User: What chemical problem does this site on TsaE pose for a binder? The target is the tRNA threonylcarbamoyladenosine biosynthesis protein from the Bacteroidota/Chlorobiota group.

Target sequence: MADLSRIDDLLPVETESPEATVTLGRKIATALERGDVVALVGDLGTGKTHLVSGVAAACGAGPGDVTSPTFTIAHEYASNPPVYHLDLYRLSGPEDVLSSGAAEYLDRDGICLVEWPERAGRLLPLDTVVLRLTHAGGDRRRIERPAMEDAQGE

Starting minibinder, 87 residues: MRKERRKKRIEFLRRLYKEEGEESREELIEYLKKEIEKAVEKEKDKEERKKIAYNYMNNFKQLFPKEDGLKEYAKELEEFIEEILKQ

Modelled complex:
């Protein structure tokens, strides 16, 4: 299970550059362990892939080290624990995630970071760490855990 | 060990997704209650217990589609969480 207190010590935060987002990923990795799933919510260009590479680097992958992709949807970094990067953008919902084989990565004994996690819906573990990434002007990005008060019926 | 639990999880959810019904939804909710209780029980600190439980509740509301017929179970799950946090 992820260390939510450590994550809350790091977030919310604004990063000033892609390199700062990678560094944040390294720090977030210290709160993660084998079997953890991280859901990354954000538009294109908000730094999701940089955050993933930072997590992978903290686990021993070199910059840009990506093992042979199994699918265009899923990439595995050469790290320990393994880091899996799922991009569900092209899938329409849980049935597609199941039929594509992508759901198996959610259950692998590694750290799984998922872009467009709403496409997986109930297939995500309930203890998934959800991170929201947004533009904050220029090269700045805001990374945060979604607020509980959004549960007011939204 | 974790790998085996996770493998059983997807197979369980795949079955429940196909069956679609009140009995299947009740079984899912009972499964989630057990997962929440186990996670909270491992933690002794009141603040950490709250963070864990509310993360599960927040994810239940955000990750499960309203169209799944699970909306009415949200209140049941909230009441369950409040009960286990009273300690």
């Amino acid at each position: 299970m992820a260390d939510l207190s450590r994550i809350d010590d790091l977030l919310p935060v604004e990063t000033e550059s892609p390199e700062a987002t990678v560094t944040l990923g390294r720090k977030i990795a210290t709160a993660l362990e084998r079997g953890d799933v991280v859901a990354l919510v954000g538009d294109l260009g908000t730094g999701k892939t940089h955050l993933v590479s930072g997590v992978a680097a903290a686990c021993g992958a070199g910059p840009g080290d990506v093992t042979s992709p199994t699918f265009t949807i899923a990439h595995e970094y050469a790290s320990n624990p393994p880091v899996y990067h799922l991009d569900l953008y092209r899938l329409s919902g849980p049935e597609d995630v199941l039929s594509s084989g992508a759901a198996e990565y959610l259950d692998r004994d590694g750290i799984c970071l998922v872009e467009w996690p709403e496409r997986a819906g109930r297939l995500l573990p309930l203890d998934t760490v959800v991170l929201r990434l947004t533009h904050a002007g220029g090269d700045r990005r805001r990374i945060e855990r979604p607020a509980m008060e959004d549960a007011q019926g939204e | 060990m974790r790998k085996e639990r996770r493998k059983k999880r997807i197979e369980f959810l795949r079955r429940l997704y196909k069956e679609e019904g009140e009995e299947s939804r009740e079984e899912l909710i009972e499964y989630l209650k057990k997962e929440i209780e186990k996670a909270v029980e491992k933690e002794k600190d009141k603040e950490e217990r709250k963070k864990i439980a509310y993360n599960y509740m927040n994810n239940f509301k955000q990750l499960f589609p309203k169209e799944d017929g699970l909306k009415e179970y949200a209140k049941e799950l909230e009441e369950f969480i409040e009960e286990i946090l009273k300690q």

Reply: The site mixes leucines and prolines with charged side chains and exposed loop backbone. A binder has to cover the greasy parts while giving polar groups a substitute for the water they lose. The structures and binding outcomes here are all computer predictions, not measurements. Each design makes replacements in the baseline, meaning the best binder so far.

User: Is the Y56→K design a stronger binder?

Reply: No, it is predicted to be far weaker. Binder Y56, in helix 3, rests against target L126 and D127, and with lysine the model cannot place the binder reliably. A flexible, charged chain is probably a poor substitute for a broad ring covering a leucine.

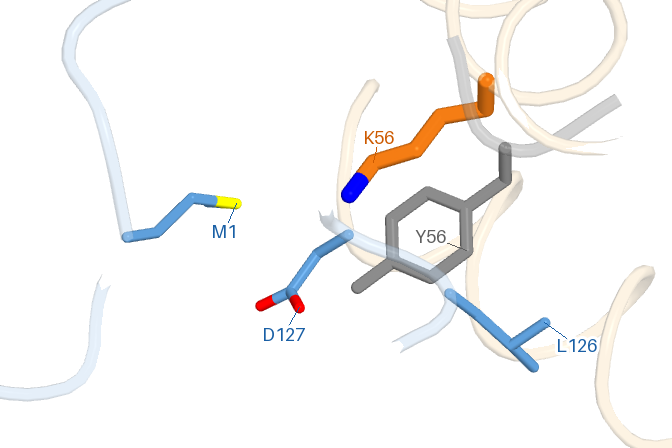
Y56→K near target M1, L126 and D127, with the old side chain gray, the new one orange and target residues blue. Throughout, dashed lines are the polar contacts of just the one model drawn; the text goes by what most predictions agree on, which may be fewer bonds.

User: What consequence does I52→S + D68→N have?

Reply: Predicted binding becomes far weaker. Binder I52, in helix 3, touches target M1, and binder loop residue D68 forms a salt bridge with target R122. Serine gives up hydrophobic bulk, asparagine gives up the charge, and no dependable bound arrangement emerges. Either loss, or both, could be responsible.

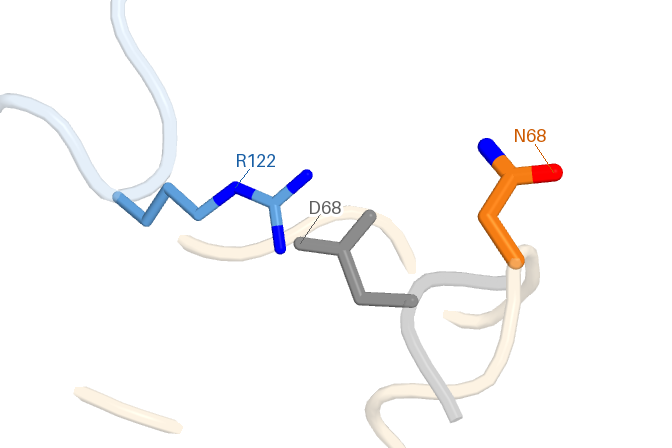
D68→N beside target R122.

User: Does F64→E improve binding?

Reply: No, it is roughly neutral in the prediction. Binder F64, in a loop, lies against target R122 and L126, while glutamate keeps only R122. Binder F60 and L70 also meet that arginine now, which may offset contacts lost here and elsewhere. The starting design remains the baseline.

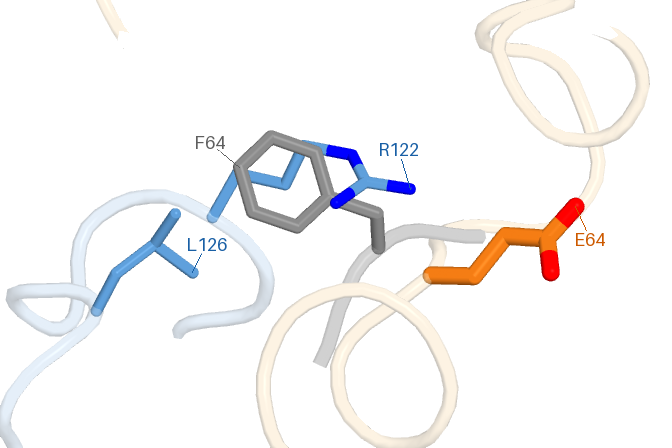
F64→E with target R122 and L126.

User: Pick the word for R2→K + F64→Y: stronger or weaker?

Reply: Stronger, as modelled, and both replacements enter the baseline. Binder Y64 keeps the ring's contacts with target R122 and L126 and adds a hydrogen bond to the backbone of target L124. In helix 1, binder R2 only grazes target R34, and K2 has no settled partner. The new hydroxyl is a plausible cause, though the pairing prevents a firm attribution. The gain comes despite binder D68 losing its salt bridge.

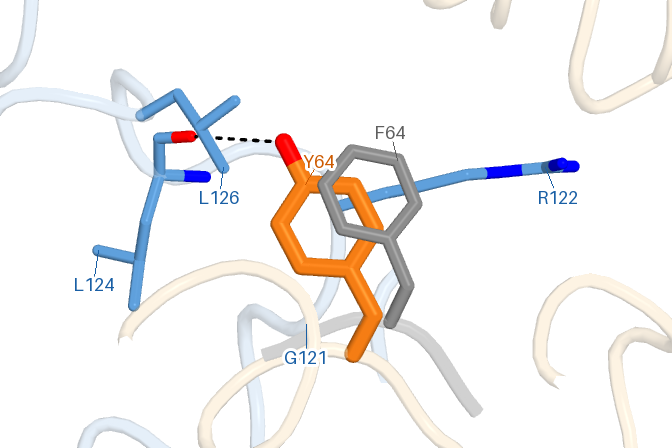
F64→Y among target G121, R122, L124 and L126.

User: Tell me whether L63→F improves affinity.

Reply: Yes, predicted affinity improves, and F63 is carried forward. Binder L63, in helix 3, contacts target L124, T128 and V130. Phenylalanine leaves T128, keeps the other two and reaches target P117, E118 and G121, so the larger ring seems to fill this patch better. Binder N58 also gains a hydrogen bond to the backbone of target A147, and binder K61 a salt bridge with target E149.

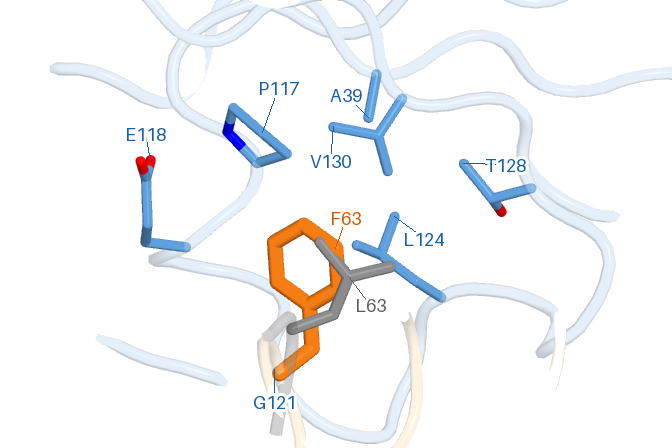
L63→F among target P117, E118, G121, L124, T128 and V130.

User: Does E67→D make a stronger binder?

Reply: No, it is expected to bind about as well, so the baseline stands. Neither acid holds a lasting target contact from this binder loop, and shortening the side chain presumably changes little at the interface.

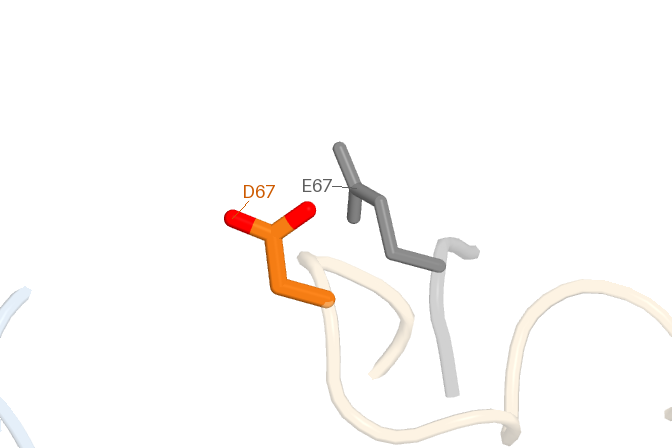
E67→D, with no target residue near enough to draw.

User: What does K61→P do to binding?

Reply: Predicted binding is essentially unchanged, and K61 stays. This helix 3 position loses its salt bridge with target E149, and proline only brushes target A151. Proline usually strains a helix, but binder N55 and F63 gain hydrogen bonds to the target backbone at D127 and R122, respectively, which may compensate.

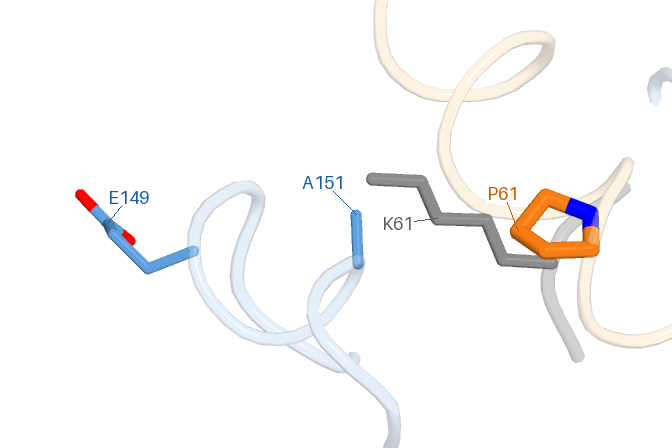
K61→P near target E149 and A151.

User: Does R6→V + E48→K improve binding to the target?

Reply: No, the computed effect is about neutral, and neither is kept. Binder R6, in helix 1, lies against target D107 and hydrogen-bonds to its backbone, while binder E48, in helix 3, hydrogen-bonds to target S5. The new side chains hardly reach those partners, suggesting that these polar contacts are dispensable in this baseline.

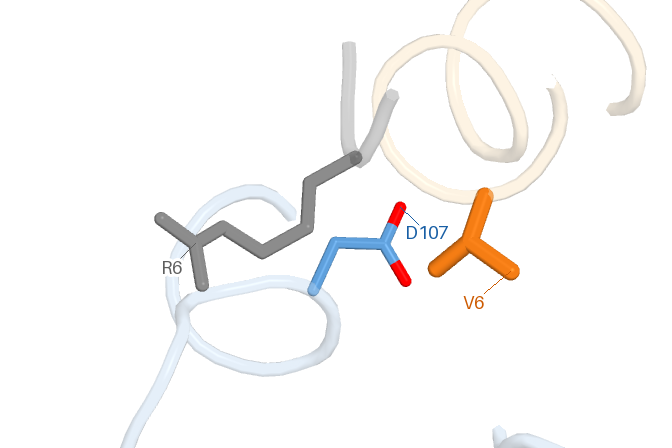
R6→V beside target D107, with the old binder laid onto the new pose.

User: Is I10→Y + K51→W stronger or weaker?

Reply: Weaker, by a large predicted margin. In helix 1, binder I10 touches target A103 and D107, whereas tyrosine touches A103 and E104. In helix 3, binder K51 contacts target L4 and pairs with the charge of target D8. Tryptophan lies against target D8 and M148 but cannot form that salt bridge, and binder E48 loses its hydrogen bond to target S5. Added bulk or lost charge pairing could explain the drop, but neither replacement can be blamed alone.

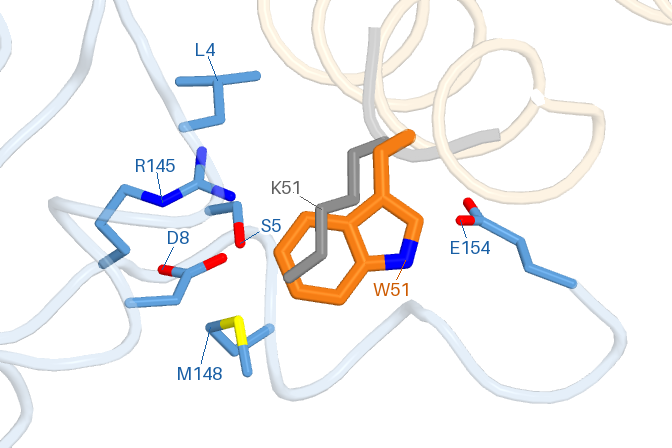
K51→W among target L4, S5, D8, R145 and M148.

User: Can you tell me whether N59→F improves affinity?

Reply: No, modelled affinity drops. Binder N59, in helix 3, hydrogen-bonds to the backbone of target L126 and T128. Phenylalanine touches both residues and target L124 too, but cannot supply those bonds, and binder N58 and K61 lose polar contacts as well. Although leucines lie close by, this stretch of backbone appears to need a polar partner.

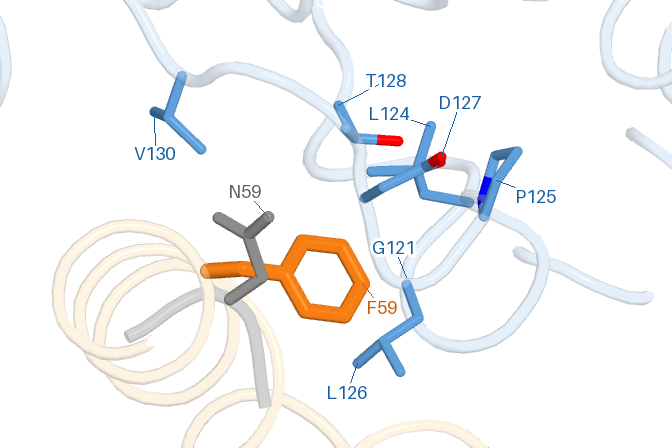
N59→F with target L124, P125, L126, D127 and T128.

User: Is the Y17→K design a stronger binder?

Reply: No, it is predicted to bind about as well, leaving the baseline unchanged. Binder Y17, in helix 1, sits against target P94, E95 and R122. Lysine gives up that packing and brings a positive charge near the arginine. New hydrogen bonds from binder K2 and E48 to the target backbone may balance the cost.

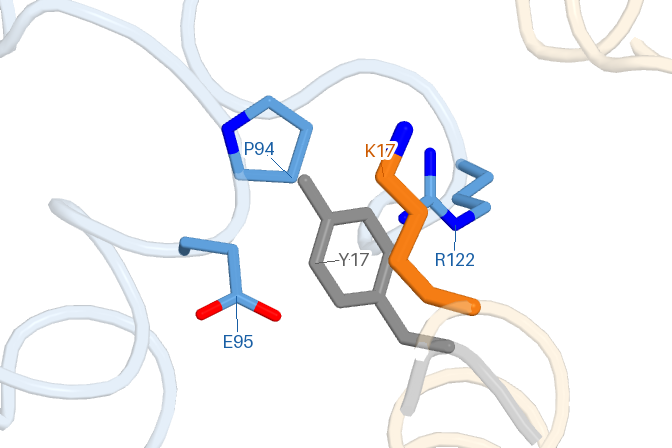
Y17→K near target P94, E95 and R122.

User: What follows from K61→R?

Reply: No real change in computed binding, so lysine remains. Arginine preserves the salt bridge from binder helix 3 to target E149 and adds some packing there. Since proline is also tolerated, this position seems to contribute little overall.

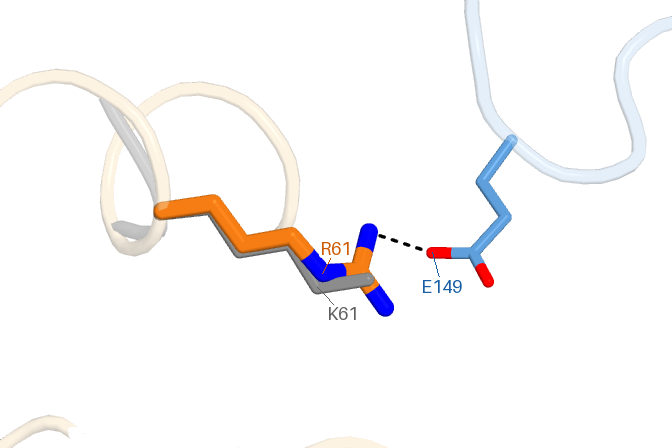
K61→R beside target E149.

User: Does Y17→M improve binding?

Reply: Yes, predicted binding improves, and M17 joins the baseline. Methionine retains tyrosine's contacts with target P94, E95 and R122 and also reaches target L98. Its flexible, nonpolar chain may follow this surface better than a rigid ring, without the charge that lysine brings.

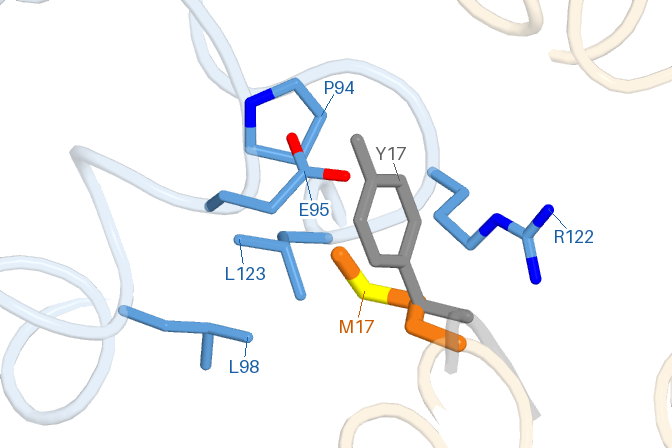
Y17→M among target P94, E95, L98, R122 and L123.

User: Which word fits R6→N + R9→K, stronger or weaker?

Reply: Weaker, according to the prediction. In this baseline, binder R6 hydrogen-bonds to the backbone of target G35 and L106 and forms a salt bridge with target D127. Its helix 1 neighbor R9 pairs with target D107, bonds to the backbone of target L123 and touches target P125. Binder N6 keeps only a contact with target D107, and K9 merely skims target P125 and L126. Lysine's charge evidently does not reproduce arginine's contacts, though the two replacements' effects are mixed here.

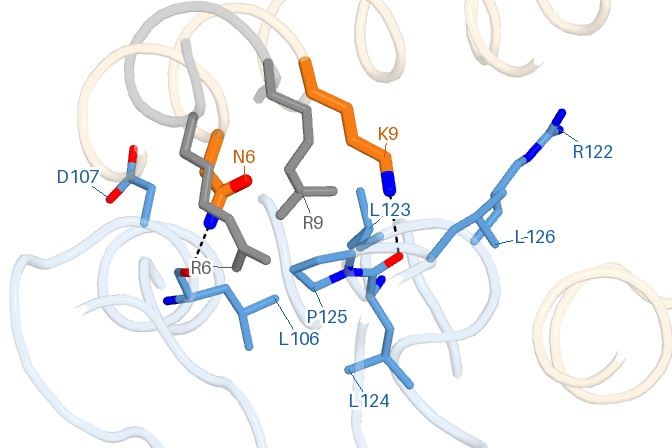
R6→N + R9→K near target L106, D107, L123, P125 and L126.

User: Tell me whether R9→N raises affinity.

Reply: No, predicted affinity falls. Asparagine makes no stable target contact, so the links to target D107, L123 and P125 all disappear. This single replacement points to binder R9 itself, probably because arginine has both the reach and the hydrogen-bond donors to join an acid to a backbone carbonyl.

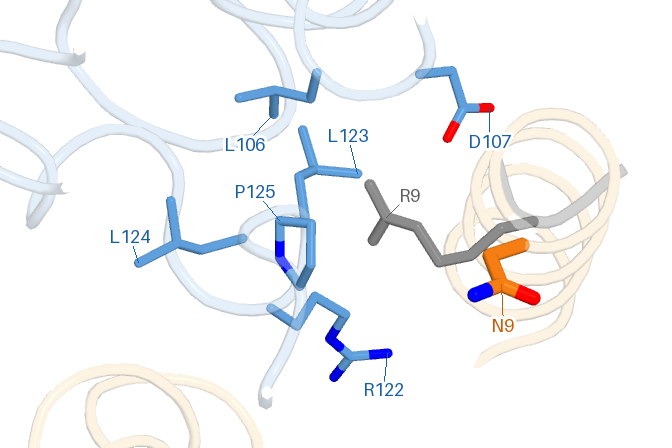
R9→N near target D107, L123 and P125.

User: Is the binder stronger with I10→A?

Reply: No, it is modelled as weaker. Binder I10 fits against target A103 and D107, while alanine scarcely reaches D107. Contacts from binder L28 to target R122 and from binder F60 to target L126 also vanish. A methyl group is probably too small to fill this space.

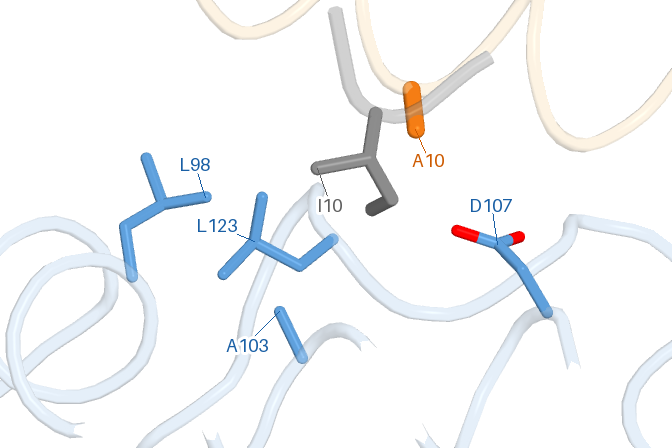
I10→A among target L98, A103, D107 and L123.

User: Which design is best overall?

Reply: The one carrying R2→K + Y17→M + L63→F + F64→Y. It is predicted to bind far better than the start, with a confidently modelled interface.

Its sequence: MKKERRKKRIEFLRRLMKEEGEESREELIEYLKKEIEKAVEKEKDKEERKKIAYNYMNNFKQFYPKEDGLKEYAKELEEFIEEILKQ

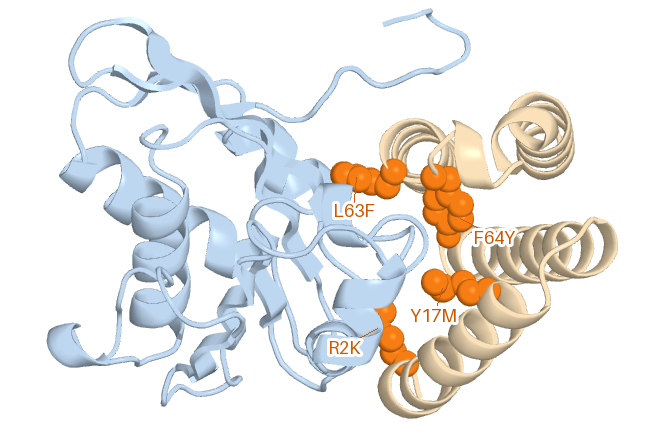
The whole final complex, with the target pale blue, the binder pale orange and side chains that differ from the start as orange spheres.

User: What does this target want from a binder?

Reply: The predictions favor nonpolar packing combined with hydrogen bonds to backbone, centered on the target loop from R122 to T128. On binder helix 3, that means tyrosine at 56 over target L126, asparagine at 59 to satisfy the loop backbone, and phenylalanine at 63 for the patch around target P117, L124 and V130. Tyrosine suits binder position 64, although its gain is seen only alongside K2, and glutamate there does about as well as phenylalanine.

On binder helix 1, they favor arginine at 9 to link target D107 and L123, isoleucine at 10 against target A103, and methionine at 17 reaching target L98. Binder positions 61 and 67 tolerate the replacements tried.

The predictions argue against lysine at binder position 56, phenylalanine at 59, and short side chains at 9 or 10. They also strongly disfavor I52→S + D68→N and I10→Y + K51→W as pairs, so the cautious choice is to keep both isoleucines and both charged residues.